The binder covered a stretch of the target where a helix ends, turns through a short loop and runs into a strand, along with neighbouring strand residues and parts of both chain termini. The target was a toxin from an uncultured bacterium, possibly just one domain of it, and the binder was a nanobody of 118 residues. Every structure and binding effect described here was computed, and none was measured.

Target sequence: MKYLDWDEKKNQKLISERGISFEEIKVAMESGKILDNFDHSNQTHYPGQKIMAVEINGYVYLVPYVEEKKKYFLKTIIPSRKATKKYLRR

Starting nanobody: QVQLVESGGGLVQPGGSLRLSCVDSRSILSGSTMNWYRQAPGKERELVAALTIYDSAEYADSVKGRFTISRDNAKNTVYLQMRDLKPEDTAVYYCNLFNLDSFKLAPWGQGTQVTVSS

Co-folded model of the target and the binder:
């Protein structure tokens, strides 16, 4: 089983600026709050990058990540009104 | 390819019971989170019940004490036992499964319609 990893400096920035942490993403995943998992549309600029759509408190976050040999590395957490409408109002 | 099939829905009177099933003959349920969501016409999709990888169950407040989520690993099946059904439970019910070891989400199925009417 691969472990989850992230840049802790980025995590602290997300907490301070967006009020959301990678730890909260991990808890949501373990609680079954994953709504979708797909390839990044721009593979030219983000080769091999995938995106999870994750629900937290009625809102959807897009979580870009890459799969490495021993880990999944989470890149950032993007609050998305469009994804919230798509996944929670279909 | 992994595909989920929901079944067990139908028309039932208030106070009645239904058991929904979600079958995935190609996935390993151990190591996965398993959930039921529902969506009524014109409303948001909402989480109804979740089963963690540790078999802890979580329920929406509106269904606590009336619904029970469970799994049968031998049959690759997740169940939602619904009791004391109310008109507000009318919705299409979907199951979802995410395997934490493989990092794979089963595609959403078509769901199963539950209609509770007097």
């Amino acid at each position: 089983m691969k472990y989850l990893d992230w840049d802790e400096k980025k995590n602290q920035k997300l907490i301070s600026e967006r009020g959301i942490s990678f730890e909260e993403i991990k808890v949501a995943m373990e609680s079954g709050k994953i709504l979708d998992n797909f390839d990044h549309s721009n593979q030219t600029h983000y080769p091999g990058q995938k995106i999870m759509a994750v629900e937290i408190n009625g809102y959807v976050y897009l979580v870009p990540y890459v799969e490495e040999k021993k880990k999944y590395f989470l890149k950032t957490i993007i609050p998305s009104r469009k994804a919230t409408k798509k996944y929670l109002r279909r | 390819q992994v595909q989920l099939v929901e079944s067990g829905g139908g028309l039932v009177q208030p106070g009645g019971s239904l058991r929904l099933s979600c079958v995935d003959s190609r996935s390993i349920l151990s190591g996965s989170t398993m959930n039921w969501y529902r969506q009524a016409p014109g409303k948001e999709r909402e989480l109804v019940a979740a089963l963690t990888i540790y078999d802890s169950a979580e329920y929406a407040d509106s269904v606590k004490g009336r619904f029970t989520i469970s799994r049968d690993n031998a049959k690759n099946t997740v169940y939602l036992q619904m009791r004391d059904l109310k008109p507000e439970d009318t919705a299409v019910y979907y199951c979802n499964l995410f395997n934490l070891d493989s990092f794979k989400l089963a595609p959403w199925g078509q769901g199963t319609q539950v209609t509770v009417s007097s």

Residues are numbered sequentially along each chain, without an antibody numbering scheme. In the starting model, the binder's CDR1 lay against target Glu30 and Gly32, while CDR3 placed Phe103 among target Leu4, Met29, Met52, Tyr65 and Tyr72. At each step, a script mutated the best design so far, called the parent, and the variant was compared with it. All mutations were in the binder.

Step 1 introduced p.Thr33Ser in CDR1 and p.Leu100Trp in CDR3, and predicted binding to the target was better. Thr33 had rested against target Glu30 and Gly32, whereas serine hydrogen-bonded to the backbone of target Met29. Leu100 had reached only Glu30, but the broad tryptophan ring also covered target Leu4 and Met29, plausibly burying more hydrophobic surface. Elsewhere, binder Glu58 gained a hydrogen bond to target Ser31, and binder Asp101 slipped away from target Met1. Neither mutation could be credited alone, and both passed into the new parent.

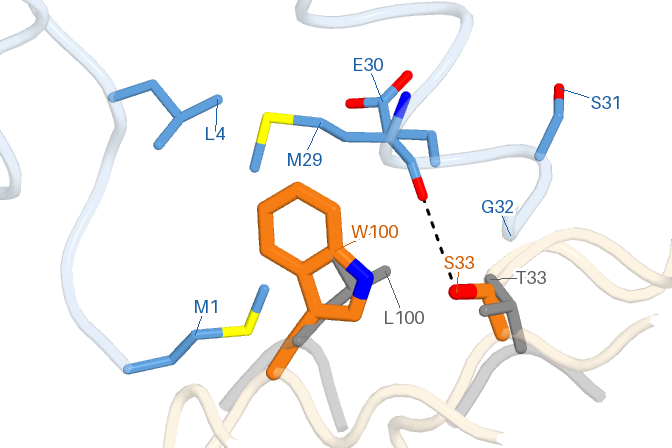
Mutations p.Thr33Ser and p.Leu100Trp, with old side chains in gray, new ones in orange and target residues, including Leu4, Met29 and Glu30, in blue. Throughout, dashed lines are the polar contacts of just the one model drawn; the text goes by what most predictions agree on, which may be fewer bonds.

In step 2, p.Thr52Arg in CDR2, together with p.Phe98Ile, p.Trp100Arg and p.Leu105Val in CDR3, strongly disfavored modelled binding. In the parent, Thr52 had touched target Glu30 and Ser31, Phe98 had met Ile34, Trp100 had covered Leu4, Met29 and Glu30, and Leu105 had lain along Ile34, Leu35 and Asp36. The variant could not be placed reliably on the target. Losing so much hydrophobic bulk while adding charge may have been responsible, and the parent was kept.

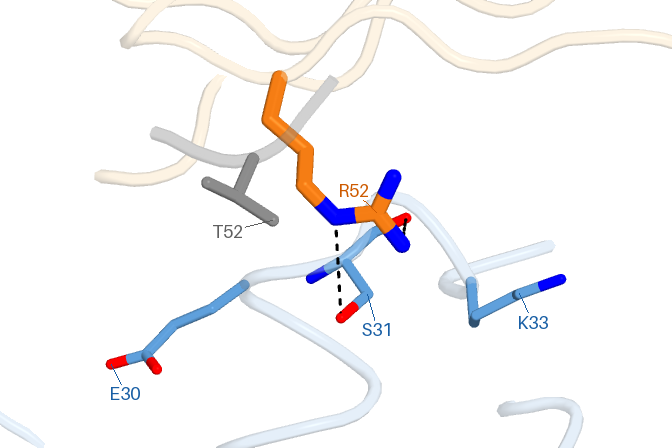
Mutation p.Thr52Arg beside target Glu30, Ser31 and Lys33.

Step 3 combined p.Thr52Asn, p.Tyr54Ile, p.Phe103Leu and p.Leu105Ile, leaving the predicted hold on the target much looser. The mutations removed the CDR2 ring of Tyr54 from target Glu30 and the Phe103 ring from its hydrophobic cluster, while reshaping the side chains that had met target Ser31 and Leu35. No dependable complex emerged to show which change mattered, and all were discarded.

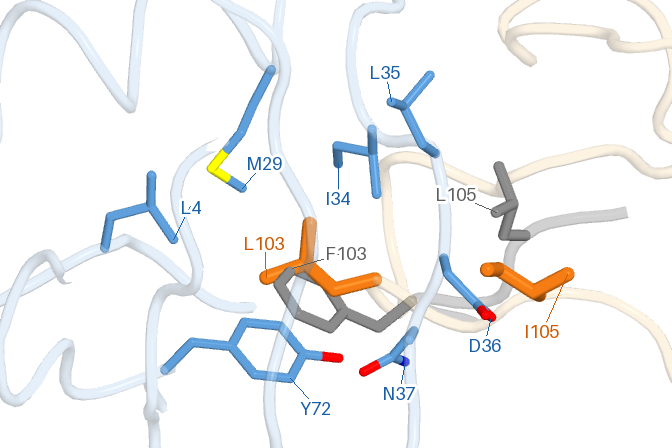
Mutations p.Phe103Leu and p.Leu105Ile with target Leu4, Met29, Ile34 to Asn37 and Tyr72.

With p.Phe103Leu alone in step 4, the binder was expected to bind far worse. Phe103 had nestled among target Leu4, Met29, Met52, Tyr65 and Tyr72, with a backbone hydrogen bond to Asn37, but the leucine variant had no convincing binding mode. Leucine is hydrophobic too, so the site probably needed the size and flat face of an aromatic ring. This rejected mutation could by itself have accounted for step 3.

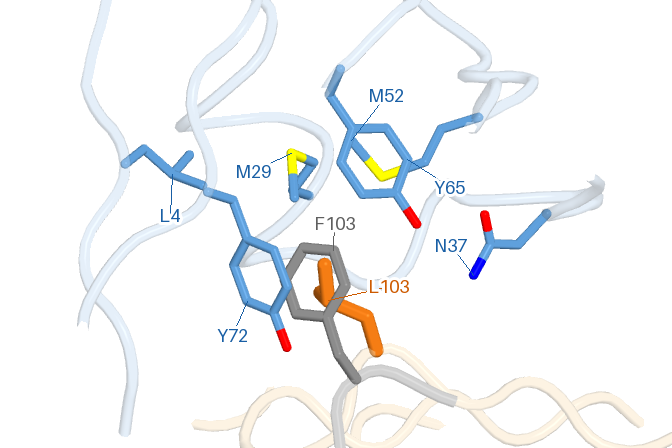
Mutation p.Phe103Leu amid target Leu4, Met29, Asn37, Met52, Tyr65 and Tyr72.

The pair in step 5, p.Thr52Arg and p.Phe98Leu, seemed to hurt predicted binding badly. The contacts of Thr52 with target Glu30 and Ser31, and of Phe98 with Ile34, gave way to an uncertain pose. Arginine might have been too long for threonine's place despite the nearby acid, or leucine a poor substitute for the ring. The step could not separate these explanations, and the parent stood.

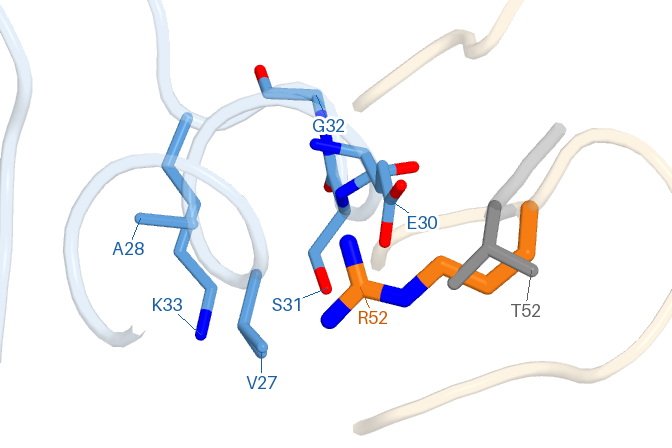
Mutation p.Thr52Arg, laid onto the earlier design's pose, near target Glu30, Ser31 and Lys33.

Under p.Leu105Phe in step 6, computed binding was far worse. Leu105 had fitted against target Ile34, Leu35 and Asp36, where the loop becomes a strand, and with phenylalanine the model found no trustworthy arrangement. A larger, rigid ring may have crowded this edge, so added hydrophobic bulk was not automatically useful. Leucine stayed.

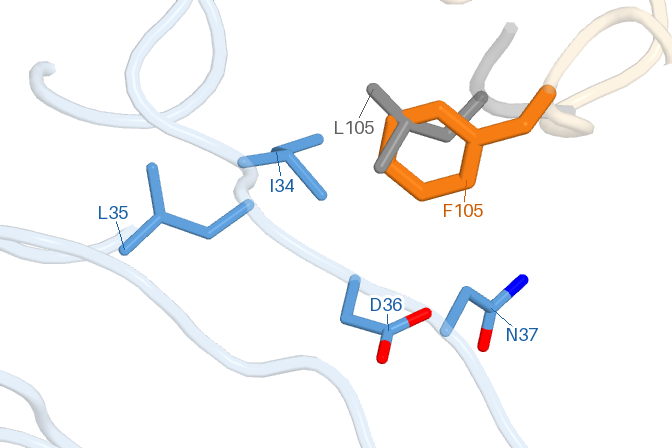
Mutation p.Leu105Phe alongside target Ile34, Leu35, Asp36 and Asn37.

In step 7, p.Asp101Ala in CDR3 had a roughly neutral influence on predicted binding. Aspartate had only grazed target Met1, and alanine did the same. The carboxylate apparently contributed little at this rim position, and the parent was retained.

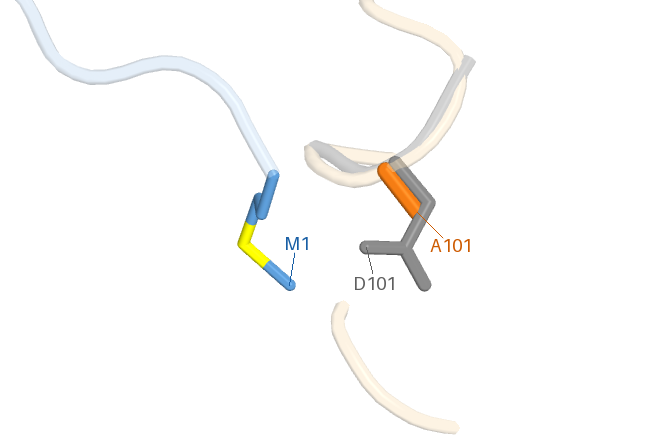
Mutation p.Asp101Ala near target Met1.

Step 8 made p.Asn35Thr in CDR1, which left the modelled hold tighter than the parent's. Asparagine had hydrogen-bonded to the backbone of target Gly32, whereas threonine sat against that residue without the bond in this model. Glycine has no side chain and allows a close approach, which a compact, branched neighbour may have suited. The variant became the parent.

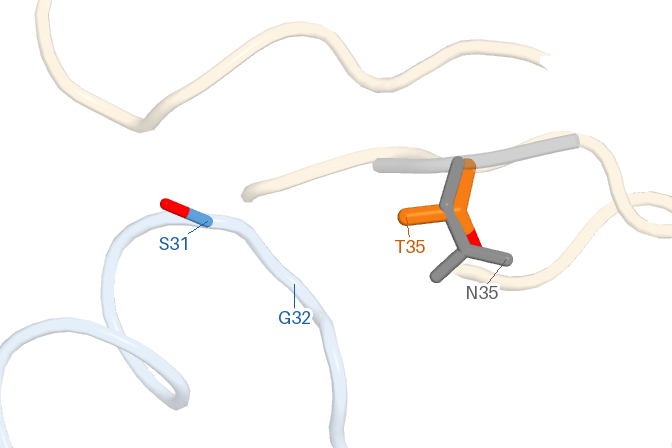
Mutation p.Asn35Thr next to target Ser31 and Gly32.

With p.Phe98Glu in step 9, the binder was predicted to bind much more weakly. Phe98 had leaned on target Ile34, and the glutamate variant settled into no reliable pose. Placing a carboxylate against a hydrophobic side chain probably cost both packing and hydration, so phenylalanine remained.

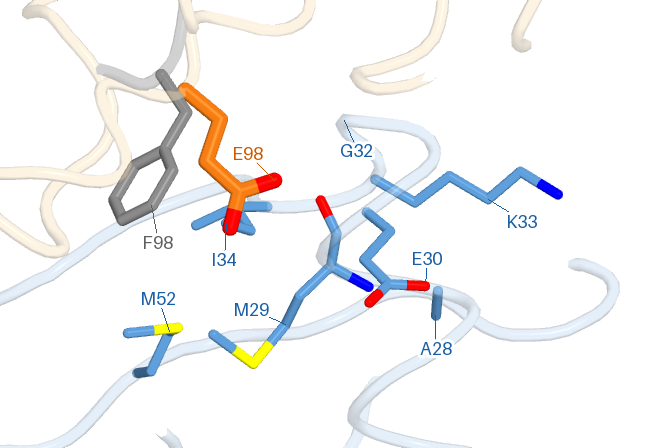
Mutation p.Phe98Glu, laid onto the earlier design's pose, near target Met29, Ile34 and Met52.

Step 10 paired p.Asp101Thr with p.Leu105Tyr and appeared to do great harm to computed binding. The parent had brushed target Met1 with Asp101 and met Ile34 to Asp36 with Leu105, but the variant's placement was unresolved. Given steps 6 and 7, the ring at position 105 was the likelier cause. Neither mutation was kept.

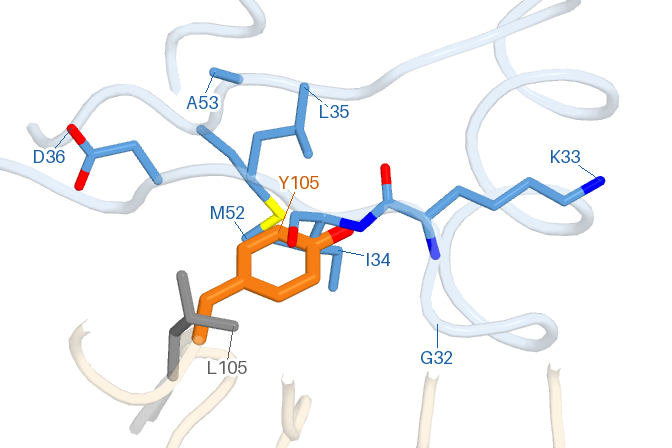
Mutation p.Leu105Tyr, laid onto the earlier design's pose, beside target Ile34, Leu35 and Asp36.

Under p.Asp101Glu in step 11, predicted binding was essentially unaffected. The longer acid still only skimmed target Met1, again suggesting a tolerant position. Binder Phe98 picked up a contact with target Met52 without evident benefit, and the parent was unchanged.

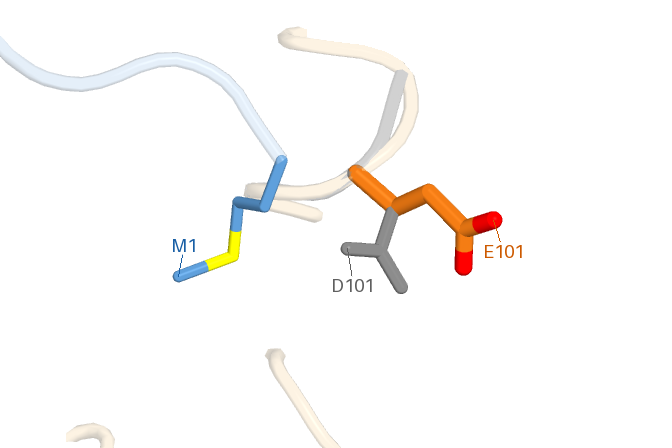
Mutation p.Asp101Glu near target Met1.

In step 12, p.Thr35Asn, p.Phe98Tyr, p.Asp101Gly and p.Phe103Leu together heavily disfavored modelled binding. They undid the threonine at target Gly32, added a hydroxyl to the ring at Ile34, removed the side chain near Met1 and shrank the residue in the hydrophobic cluster. No credible complex resulted, and the set was dropped. Because p.Phe103Leu had been so damaging alone, little could be learned about the others.

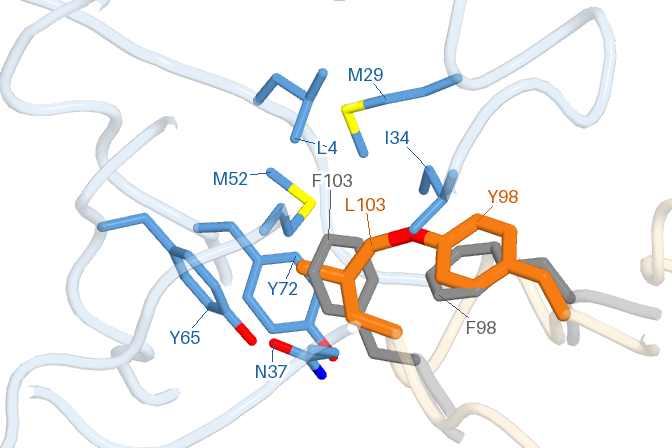
Mutations p.Phe103Leu and p.Phe98Tyr with target Leu4, Met29, Ile34, Met52, Tyr65 and Tyr72.

Step 13 brought p.Ser33Thr, p.Ile53Leu, p.Tyr54Phe and p.Asp101Arg, leaving the predicted hold much tighter. Ser33 had by then only skirted target Met29 to Gly32, while the restored threonine pressed against Glu30 and Gly32. In CDR2, Leu53 kept isoleucine's packing and backbone-to-backbone hydrogen bond with target Glu30, and Phe54 stayed against Glu30 without tyrosine's hydrogen bond. Arg101 made fuller contact with target Met1, perhaps through its long aliphatic stem.

Meanwhile, binder Glu58 lost its hydrogen bond to target Ser31 and its salt bridge with Lys33, and binder Leu105 drew away from target Ile34. Closer packing may have outweighed the lost polar bonds, although no single mutation could be credited. All four entered the new parent.

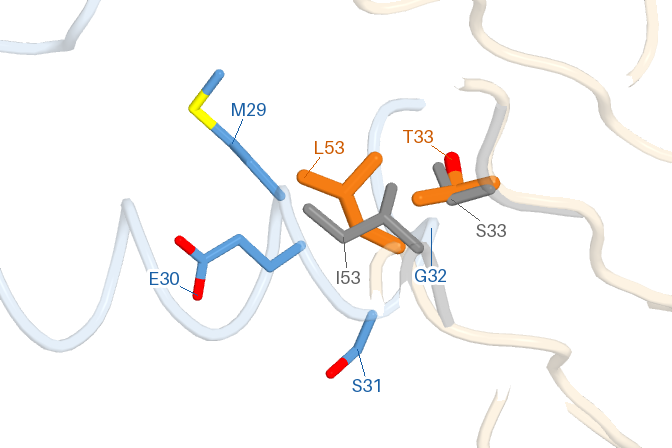
Mutations p.Ser33Thr and p.Ile53Leu against target Met29, Glu30, Ser31 and Gly32.

With p.Thr33Val, p.Thr35Asn, p.Phe54Tyr and p.Arg101Gly in step 14, the binder was expected to bind far worse. Val33 kept threonine's contacts with target Glu30 and Gly32. Thr35 in this parent had both touched Gly32 and hydrogen-bonded to its backbone, and asparagine kept only the bond. Tyr54 regained its hydrogen bond to Glu30, while Gly101 hardly reached target Met1. Binder Asn96 lost a hydrogen bond to the backbone of target Ile34, and binder Phe98 gained contact with target Met52. The direction agreed with steps 8 and 13, but these modest shifts did not fully explain so large a drop. The parent stood.

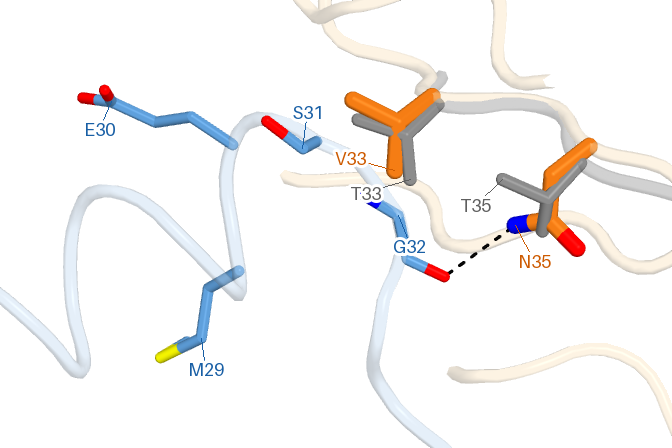
Mutations p.Thr33Val and p.Thr35Asn against target Met29 to Gly32.

The mutations of step 15, p.Arg101Leu and p.Phe103Val, seemed to hurt predicted binding severely. Arg101 had lain on target Met1 and Phe103 had filled the hydrophobic cluster, but the variant could not be positioned with any certainty. Valine is smaller even than leucine and probably left that site underfilled. Both mutations were set aside.

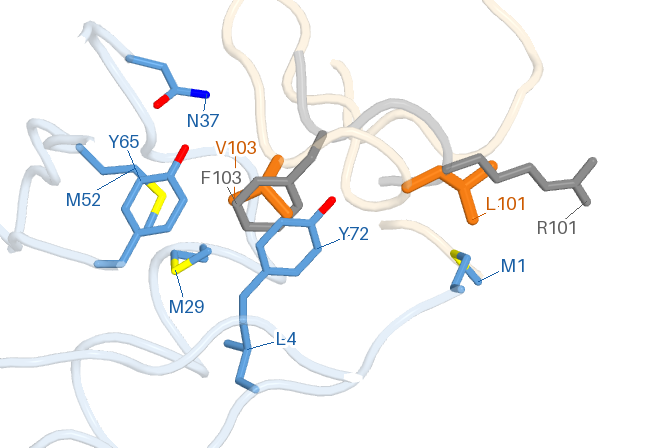
Mutations p.Phe103Val and p.Arg101Leu, laid onto the earlier design's pose, with target Met1, Leu4, Met29, Met52, Tyr65 and Tyr72.

Under p.Thr33Val and p.Leu105Tyr in step 16, computed binding was far worse. Thr33 had met target Glu30 and Gly32, and Leu105 had met Leu35 and Asp36, but the variant lacked a well-defined pose. Val33 had been compatible with a pose in step 14, which pointed to the ring at position 105 as the more probable cause. The parent was kept.

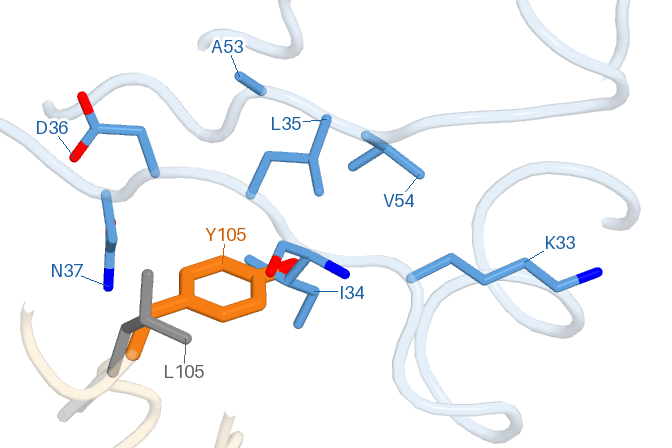
Mutation p.Leu105Tyr, laid onto the earlier design's pose, beside target Ile34 to Asn37.

The best design overall came from step 13. It had a confidently modelled interface and was predicted to bind far better than the start, from which it differed by p.Asn35Thr, p.Ile53Leu, p.Tyr54Phe, p.Leu100Trp and p.Asp101Arg.

Final nanobody: QVQLVESGGGLVQPGGSLRLSCVDSRSILSGSTMTWYRQAPGKERELVAALTLFDSAEYADSVKGRFTISRDNAKNTVYLQMRDLKPEDTAVYYCNLFNWRSFKLAPWGQGTQVTVSS

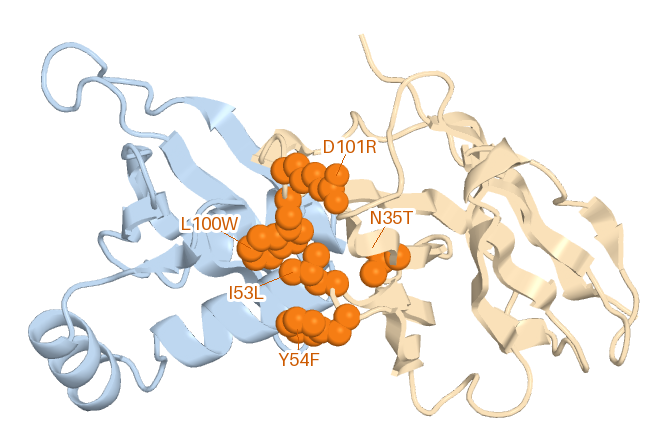
The whole final complex, with the target in pale blue, the binder in pale orange and the side chains that differ from the start as orange spheres.

For this target, the predictions most clearly favored three hydrophobic binder residues in CDR3: Phe103 in the cluster of target Leu4, Met29, Met52, Tyr65 and Tyr72, Phe98 against target Ile34, and Leu105 along target Leu35 and Asp36. They also favored compact Thr35 over asparagine at target Gly32. Trp100 over the hydrophobic patch, Thr33, Leu53 and Phe54 around target Glu30, and Arg101 on target Met1 were supported only in combinations, and position 101 also tolerated alanine or glutamate. The unmutated framework completed the modelled interface, with binder Tyr37 and Trp108 on target Leu35, and binder Gln39, Glu44 and Arg45 at target Leu88 and Arg89.

The predictions argued against a smaller aliphatic residue at binder position 103, an acid at 98 and an aromatic ring at 105. Replacing Thr52 also fared poorly, though always alongside other mutations. Overall, they favored side chains that fitted this surface closely, even where a hydrogen bond or salt bridge was given up.